# Nanobody substitutions against hydroxymethylpyrimidine/phosphomethylpyrimidine kinase

The target is hydroxymethylpyrimidine/phosphomethylpyrimidine kinase.

Target sequence: MIKKALTIAGSDSGGGAGIQTDLKTFENTGVFGMSAITAVTAQNTLGVTAIHYIPAPVVAAQIDAVLSDLGADAVKIGMLGNAEIAATVAAKLREYRLEKVVLDPVMVATSGDLLLEENAVAVVREKLIPLALIITPNKHEAELLAGMKISGLETAREAARRIHHLGAKGVLLKGGHFQGDTAIDLYYDGAVFHEFAKPRIATRNQHGTGCTLAAAVAAYLCFDLPPVEAIARAKDYVWQRLQAASRHRLGAGSGPICLPMQSHHP

Starting nanobody, numbered sequentially along the chain: EVKLVESGGGLVQPGGSLRLSCAASGSVSNFDFMGWYRQTPGKQRDLVADILIDGDPDYGDSVKGRFTISRDNTKNTVYLQMNSLKPEDTAVYYCYGFEEFDYGYWGQGTQVTVSS

Folding the sequences together gives this model.
């Protein structure tokens, strides 16, 4: 049986993040990848120079086109852009009764400009988090969602409990160099905490790691793996991508983690 | 709140030197990499230099041999020693720091002007 995953996210013209890395991740993990584009970005390794948000009815139409014909075994949600798109996506998740939902809660620009996204954050908190099988916040996003600062493992655990209380079935808090040489991700399933540790890799090619992790979790959920096992495999996938990319330079800025597979050399 | 604060910019004659500093403040571990980009009006930002957490530096072609990047992980600070400055080096210099999972920070920029 062919497994299928839908990514609902923005387009990255540079190919390193967004639906681009999500579709590459689905392909590399043996899942048929599909997309619903929420925004088009003019983006390269140096940053974003233009954004066009897709009208919410067109986002809905893309989701309908995929789900009414092809279906999806899991859904990964990334950049939503604005409150109208976020609400539309939440409504579609309910309409199609989707259960294997991985929510990457992209909430703030790198600048920390929360006020421009304030009503979208509320929609994410109130309408999307309760639909998530797994929410994958980074430290900054977790602080915003939980309403607290994270300064160590105990505050990370408290933030995860608070986010779980908002309605997510599980919380995967991404990142945390609590022991300098080790990258630790923390997963709370509602009862038990799990830690996923990999050695820290010195690399410039880290663009798209958050998107790639969330997409890989969704991909492994397509195979009916329990969330803990899906996360472990996704962490291993991301770590392998970082290691493979670590000595290459693509572009003048932050390069992508998903470089071409060796088996496709001409 | 994590902030990057640049200092050390200014006006200098051709052939002169400047040292830029960028200090991170707020609750943040060491960045996976830090660096400097520069921008002239109407152009995209160019890489000047960056440096990985293990101290491995990289340089843009136009500054190799003239500029030296270093970092002090105990102070979460990156430095750029700029020697043999040319008028073409005139730009706004931006500090950049990357924290894991696609989270990067930019400073507000510091002006460097090289003119006689």
């Amino acid at each position: 049986m062919i497994k299928k995953a839908l990514t609902i996210a923005g387009s990255d013209s540079g190919g390193g993040a967004g639906i681009q890395t999500d579709l590459k991740t689905f392909e590399n993990t043996g899942v048929f990848g599909m997309s619903a584009i929420t925004a088009v970005t003019a983006q390269n390794t140096l940053g974003v120079t233009a954004i066009h948000y897709i009208p919410a009815p067109v986002v809905a139409a893309q989701i309908d086109a995929v789900l009414s014909d092809l279906g999806a075994d899991a859904v990964k949600i990334g950049m939503l852009g604005n409150a109208e798109i976020a609400a539309t996506v939440a409504a579609k998740l309910r309409e199609y009764r989707l259960e294997k939902v991985v929510l990457d809660p992209v909430m703030v620009a790198t600048s920390g400009d929360l006020l421009l996204e304030e009503n979208a954050v509320a929609v994410v908190r109130e309408k999307l988090i309760p639909l998530a099988l797994i929410i994958t916040p980074n430290k900054h996003e977790a602080e915003l969602l939980a309403g607290m600062k994270i300064s160590g493992l105990e505050t990370a655990r408290e933030a995860a409990r608070r986010i779980h209380h908002l309605g997510a079935k599980g919380v995967l808090l991404k990142g945390g160099h609590f022991q300098g040489d080790t990258a630790i991700d923390l997963y709370y399933d509602g009862a038990v905490f799990h830690e996923f540790a990999k050695p820290r890799i010195a690399t410039r090619n880290q663009h798209g790691t958050g998107c790639t992790l969330a997409a890989a979790v969704a991909a492994y959920l397509c195979f009916d793996l329990p969330p803990v096992e899906a996360i472990a495999r996704a962490k291993d996938y991301v770590w392998q991508r970082l290691q493979a990319a670590s000595r290459h330079r693509l572009g003048a800025g932050s390069g992508p983690i998903c470089l071409p597979m060796q088996s496709h050399h001409p | 709140e994590v902030k990057l604060v640049e200092s050390g910019g200014g006006l200098v004659q051709p052939g002169g030197s400047l040292r830029l500093s960028c200090a991170a403040s707020g609750s943040v571990s060491n960045f996976d990499f830090m660096g400097w980009y520069r921008q002239t009006p109407g152009k995209q930002r160019d890489l000047v230099a960056d440096i990985l957490i293990d101290g491995d530096p990289d340089y843009g072609d136009s500054v190799k041999g003239r500029f030296t990047i270093s970092r002090d992980n105990t102070k979460n600070t990156v430095y750029l020693q700029m020697n043999s400055l040319k008028p073409e080096d005139t730009a706004v210099y931006y500090c950049y720091g990357f924290e894991e999972f696609d989270y990067g920070y930019w400073g507000q920029g510091t002006q460097v002007t090289v003119s006689s």

All structures and binding effects described here come from computation, not from experiment.

## CDR1 and the target loop around R200

What does N30->D + F33->W do to the starting nanobody?

Prediction: The pair is expected to help, and both substitutions are carried forward. Binder W33 keeps the phenylalanine's contact with target R204 and also reaches G253 and S254, while binder D30 retains a backbone hydrogen bond to target R200. The broader ring and the negative charge near an arginine are both plausible contributors, but their effects cannot be separated.

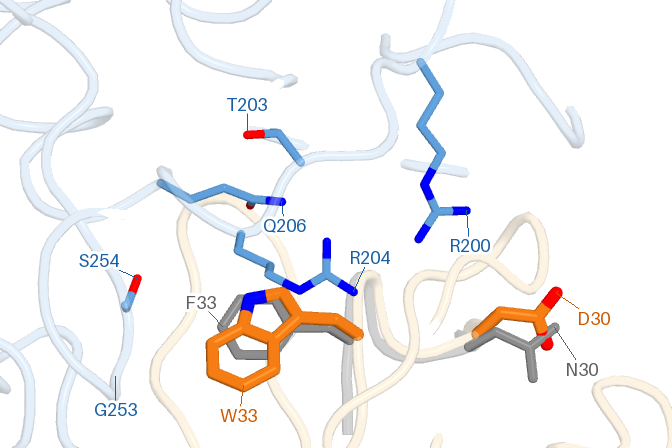
N30->D + F33->W, with old side chains in gray, new ones in orange and target residues, including R200, R204, G253 and S254, in blue. In every panel, a dashed line is a polar contact in that particular model; a bond that most other predictions lack is treated as absent in the text.

How does D32->I + F101->Y, spanning CDR1 and CDR3, compare with the best design so far?

Prediction: Computed affinity is about the same, so neither substitution is kept. Binder position 32 trades a salt bridge with target R200 for simple packing and loses touch with Q206. Binder Y101 adds hydrogen bonds to target D185 and K235. The changes might offset each other, or each might matter little.

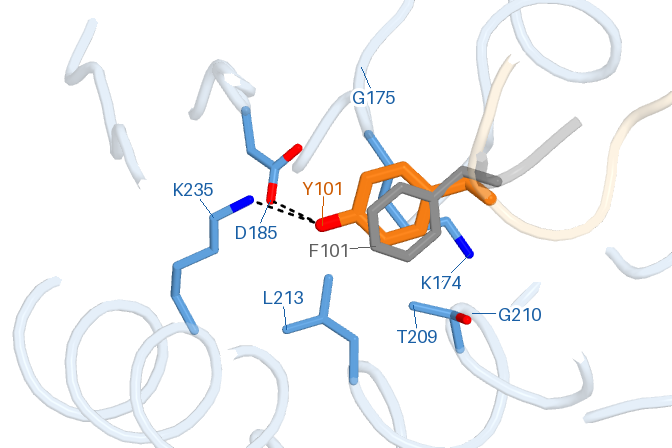
F101->Y beside target K174, G175, D185, T209 and K235.

## CDR3 and its target neighbors

What happens when F101->D replaces a ring with a short acid?

Prediction: The substitution is predicted to be neutral and is not retained. Binder F101 lies against target K174, G175, T209, G210 and L213. Aspartate leaves that surface, instead touching and hydrogen bonding to target N138. The contacts do not explain why giving up so much packing costs so little.

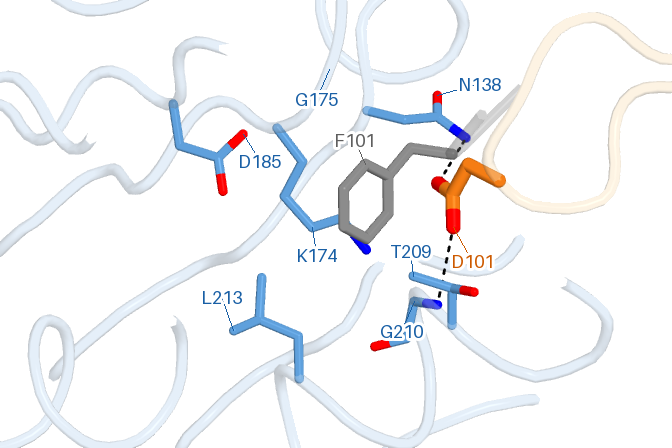
F101->D with target N138, K174, G175, T209 and L213.

How does an uncharged amide fare there, in F101->Q?

Prediction: The calculation shows no real preference, and F101 stays. Glutamine rests against target K174 but loses the ring's other contacts and the backbone hydrogen bond to target N138. Together with the aspartate result, this suggests that the design does not depend on an aromatic group here.

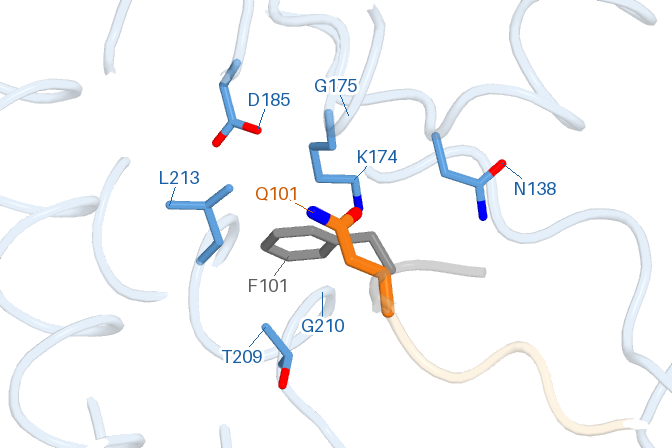
F101->Q near target N138, K174, G175 and T209.

Does D102->S alter predicted binding?

Prediction: Modelled affinity is essentially unchanged, and D102 remains. In the best design so far, this aspartate only grazes target N138, K139 and H140, and serine similarly brushes N138 and H140. With so little engagement, removing the charge probably takes little away.

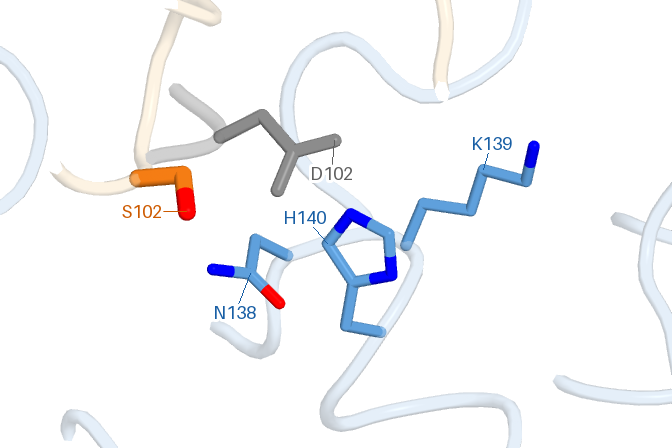
D102->S alongside target N138, K139 and H140.

What follows from exchanging a ring for a carboxylate with F98->E?

Prediction: Predicted affinity increases, and E98 joins the best design so far. The phenylalanine sits against target T110 and Q206, whereas glutamate forms hydrogen bonds with target Q206 and S254. Neighboring binder E99 also gains a backbone hydrogen bond to Q206. This polar patch appears better served by a hydrogen-bond acceptor than by a nonpolar ring.

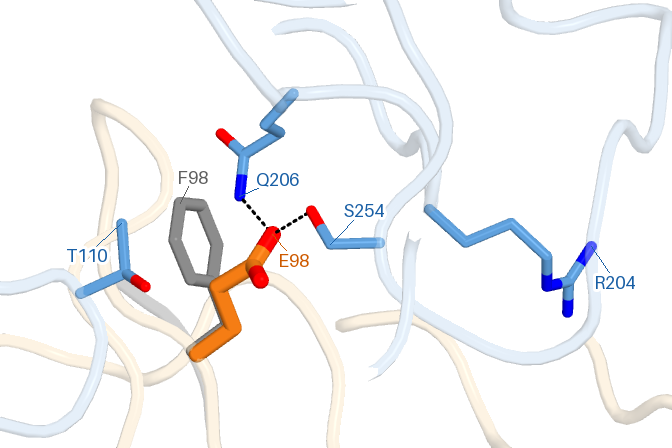
F98->E among target T110, R204, Q206 and S254.

With E98 in place, what is the effect of Y103->L?

Prediction: It is expected neither to help nor to hurt, so Y103 stays. Tyrosine contacts target V108 and H140, while the smaller leucine keeps only H140. Nearby, binder E99 exchanges a hydrogen bond to target H140 for a salt bridge with K139. These shifts seem to have little net value.

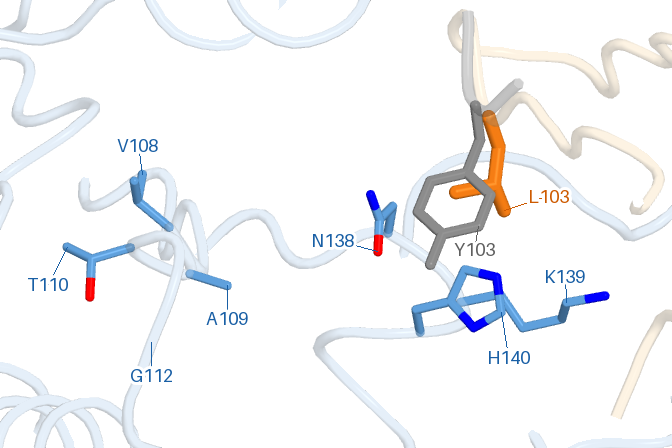
Y103->L next to target V108, K139 and H140.

What if Y103->F removes only the hydroxyl?

Prediction: Computed affinity holds steady, and the substitution is set aside. Like leucine, phenylalanine stays against target H140 and loses V108. The two designs suggest that neither the hydroxyl nor the V108 contact contributes much in this setting.

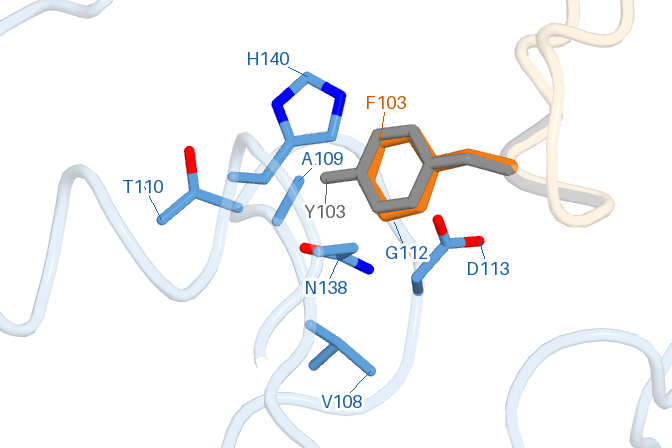
Y103->F with target V108, T110, N138 and H140.

## CDR1 along target R200 to Q206

How does the nanobody respond to D30->P?

Prediction: Proline is predicted to be neutral, and D30 is retained. Either residue makes a backbone hydrogen bond to target R200. Proline restricts the backbone and lacks an amide hydrogen, but its carbonyl can still accept a bond, which may explain the tolerance.

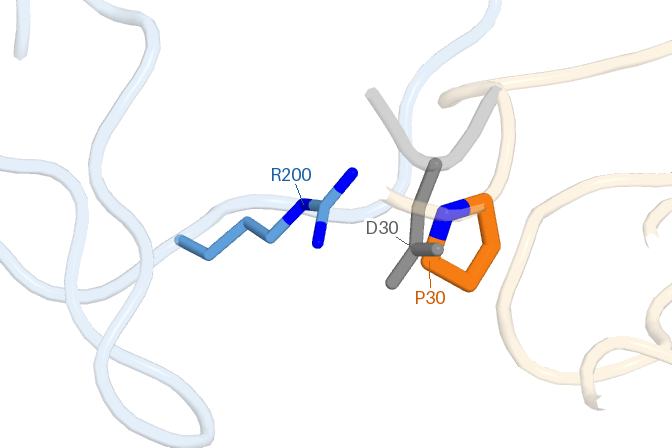
D30->P facing target R200.

What does D32->I do on its own, in a design that now contains E98?

Prediction: It is favored by the calculation and is carried forward. Aspartate forms a salt bridge with target R200 and touches Q206, while isoleucine nestles against R200, T203 and Q206. Elsewhere, binder Y103 gains a hydrogen bond to target N138, and binder E100 no longer sits close to the like-charged target D185.

Polar residues also offer carbon surfaces, and covering them may be worth more than this salt bridge. In the earlier neutral pairing with F101->Y, isoleucine lies against R200 alone, so its benefit may depend on the surrounding binder residues.

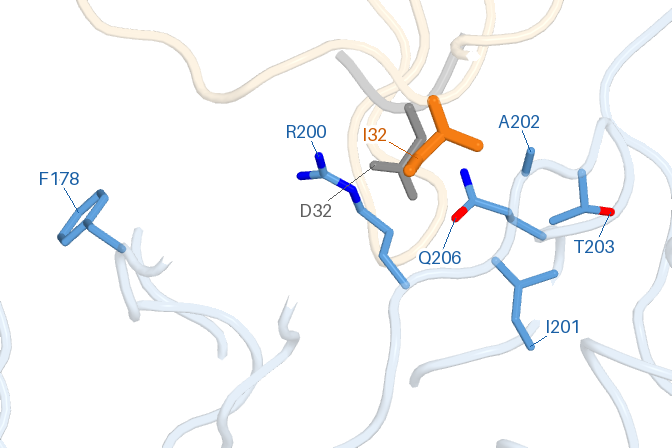
D32->I amid target R200, A202, T203 and Q206.

What comes of I32->L + W33->Y, which keeps an aliphatic and an aromatic residue in place?

Prediction: Predicted affinity decreases, so I32 and W33 stay. Leucine holds on to target R200 but loses T203 and Q206. Tyrosine keeps target R204 but replaces packing against G253 and S254 with a hydrogen bond to the S254 backbone. Poorer shape matching is a reasonable explanation, although neither substitution can be blamed alone.

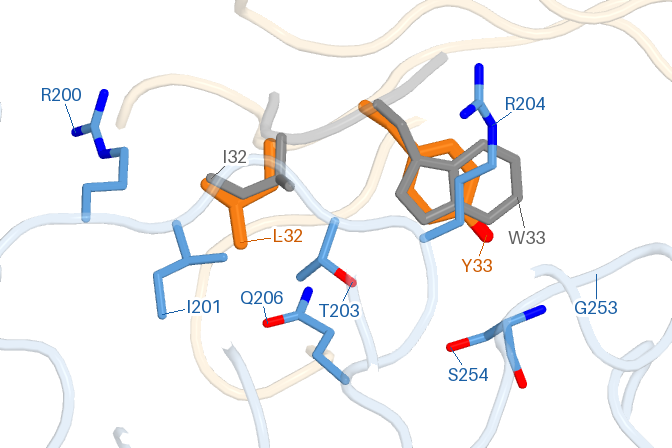
I32->L + W33->Y with target R200, T203, R204, Q206, G253 and S254.

## Contacts across the CDR loops

Does neutralizing a CDR3 charge with E100->N matter?

Prediction: The calculation treats it as neutral, and E100 remains. Glutamate makes only glancing contact with target A183 and Q206. Asparagine is just as loosely engaged with those residues and R200, so neither side chain seems to supply much.

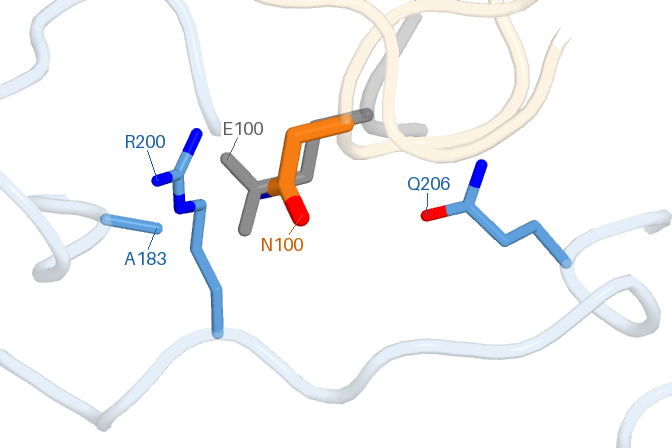
E100->N near target A183, R200 and Q206.

How does D54->A + E100->I fare, making acids in CDR2 and CDR3 nonpolar?

Prediction: The combination is predicted to be deleterious and is dropped. Binder D54 rests on target A202, which alanine scarcely reaches. Binder I100 gains contact with target F178 and R200, but binder I32 shifts from target T203 to A202, and binder D102 loses target H207. The cost could come from these rearrangements, the shorter side chain at 54 or the loss of negative charge near target arginines.

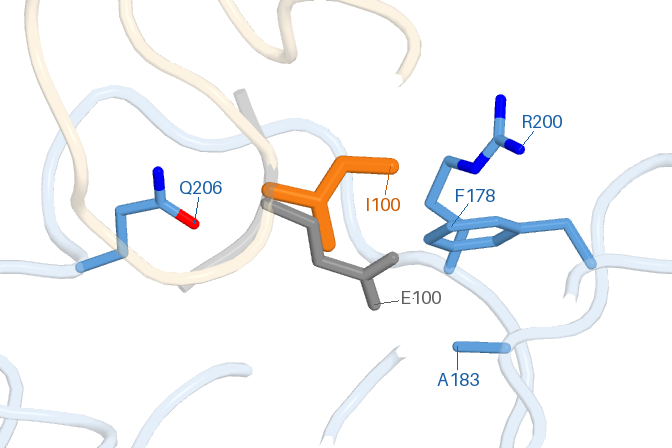
E100->I beside target F178, A183, R200 and Q206.

What does F101->Y contribute as a single substitution?

Prediction: Expected affinity stays level, and F101 is kept. Tyrosine preserves the ring's contacts with target K174, G175 and T209, extends to G210 and L213, and hydrogen bonds to D185 and K235. Meanwhile, binder Y103 loses its hold on target N138. That loss, or the cost of stripping water from polar groups, may cancel the added bonds.

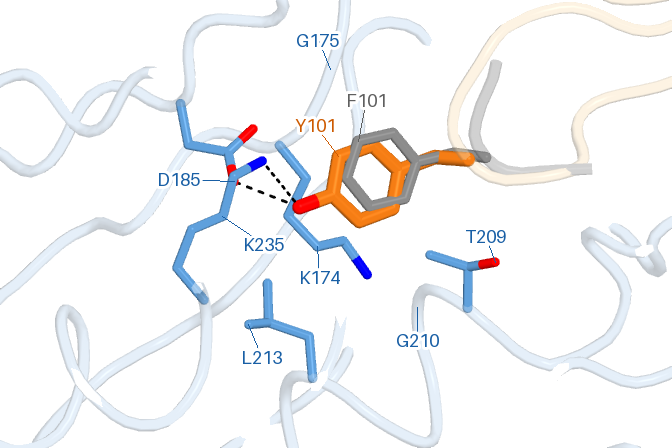
F101->Y among target K174, G175, D185, T209, L213 and K235.

What is the outcome of Y103->Q?

Prediction: Glutamine is neither favored nor disfavored by the calculation and is not adopted. In the best design so far, tyrosine touches and hydrogen bonds to target N138, whereas glutamine only skims target V108, A109 and T110. The N138 interaction therefore looks dispensable, in keeping with this position's earlier tolerance of leucine and phenylalanine.

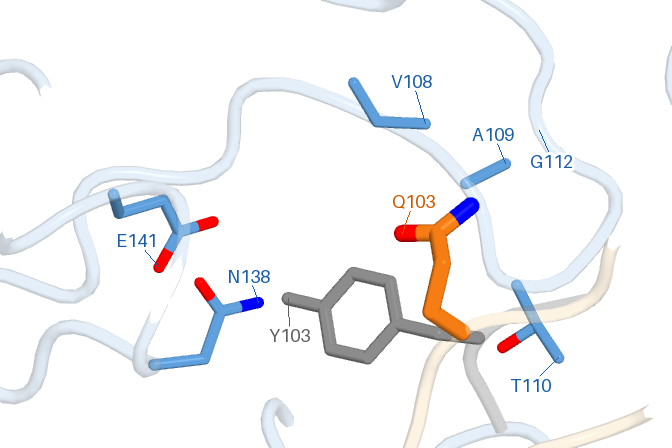
Y103->Q alongside target V108, A109, T110 and N138.

How does D30->Q in CDR1 affect the design?

Prediction: No appreciable change in affinity is expected, and D30 stays. The aspartate now forms a salt bridge with target R200, while glutamine makes only faint contact with target H177 and R200. As the proline result also suggests, a negative charge seems optional here.

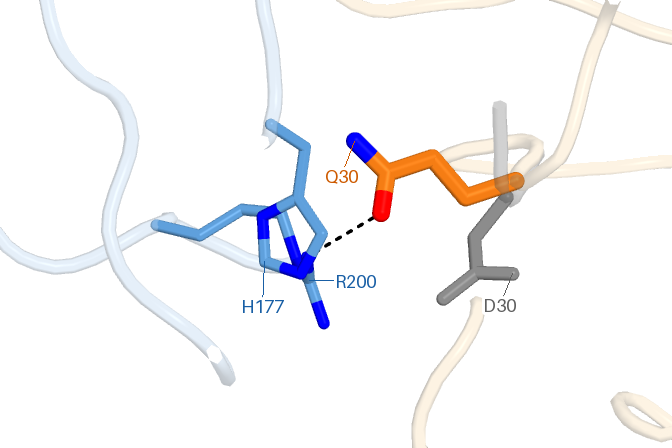
D30->Q with target H177 and R200.

## The whole interface

The best design overall carries N30->D + D32->I + F33->W + F98->E, and its predicted affinity is far higher than that of the starting nanobody. Its interface is modelled with confidence.

Final sequence: EVKLVESGGGLVQPGGSLRLSCAASGSVSDFIWMGWYRQTPGKQRDLVADILIDGDPDYGDSVKGRFTISRDNTKNTVYLQMNSLKPEDTAVYYCYGEEEFDYGYWGQGTQVTVSS

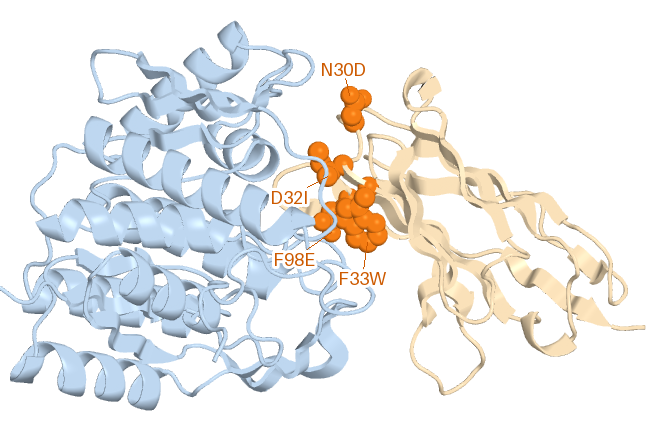
The final complex, with the target in pale blue, the binder in pale orange and side chains that differ from the start as orange spheres.

The predictions favor a binder that fits closely along target R200 to Q206 and reaches G253 and S254. This means a branched, nonpolar isoleucine at binder position 32 and a hydrogen-bond-accepting glutamate at 98, each supported by a single substitution. A broad tryptophan ring at 33 also appears to suit the site, though its evidence comes only from paired changes.

Around these positions, binder D50 forms salt bridges with target R204 and R249, and binder D58 pairs with R249. Binder L52, I53 and D54 cover target A202, while framework residues Y37 and Q44 meet target L46. None is varied alone, so their importance is inferred only from the modelled contacts. Binder positions 30 and 100 to 103 tolerate each single substitution tried, with no predicted gain even from extra hydrogen bonds at 101.

The calculations argue against combining leucine at 32 with tyrosine at 33, or alanine at 54 with isoleucine at 100. They favor close packing from CDR1 and a polar partner for target Q206 and S254 over a general increase in hydrophobicity.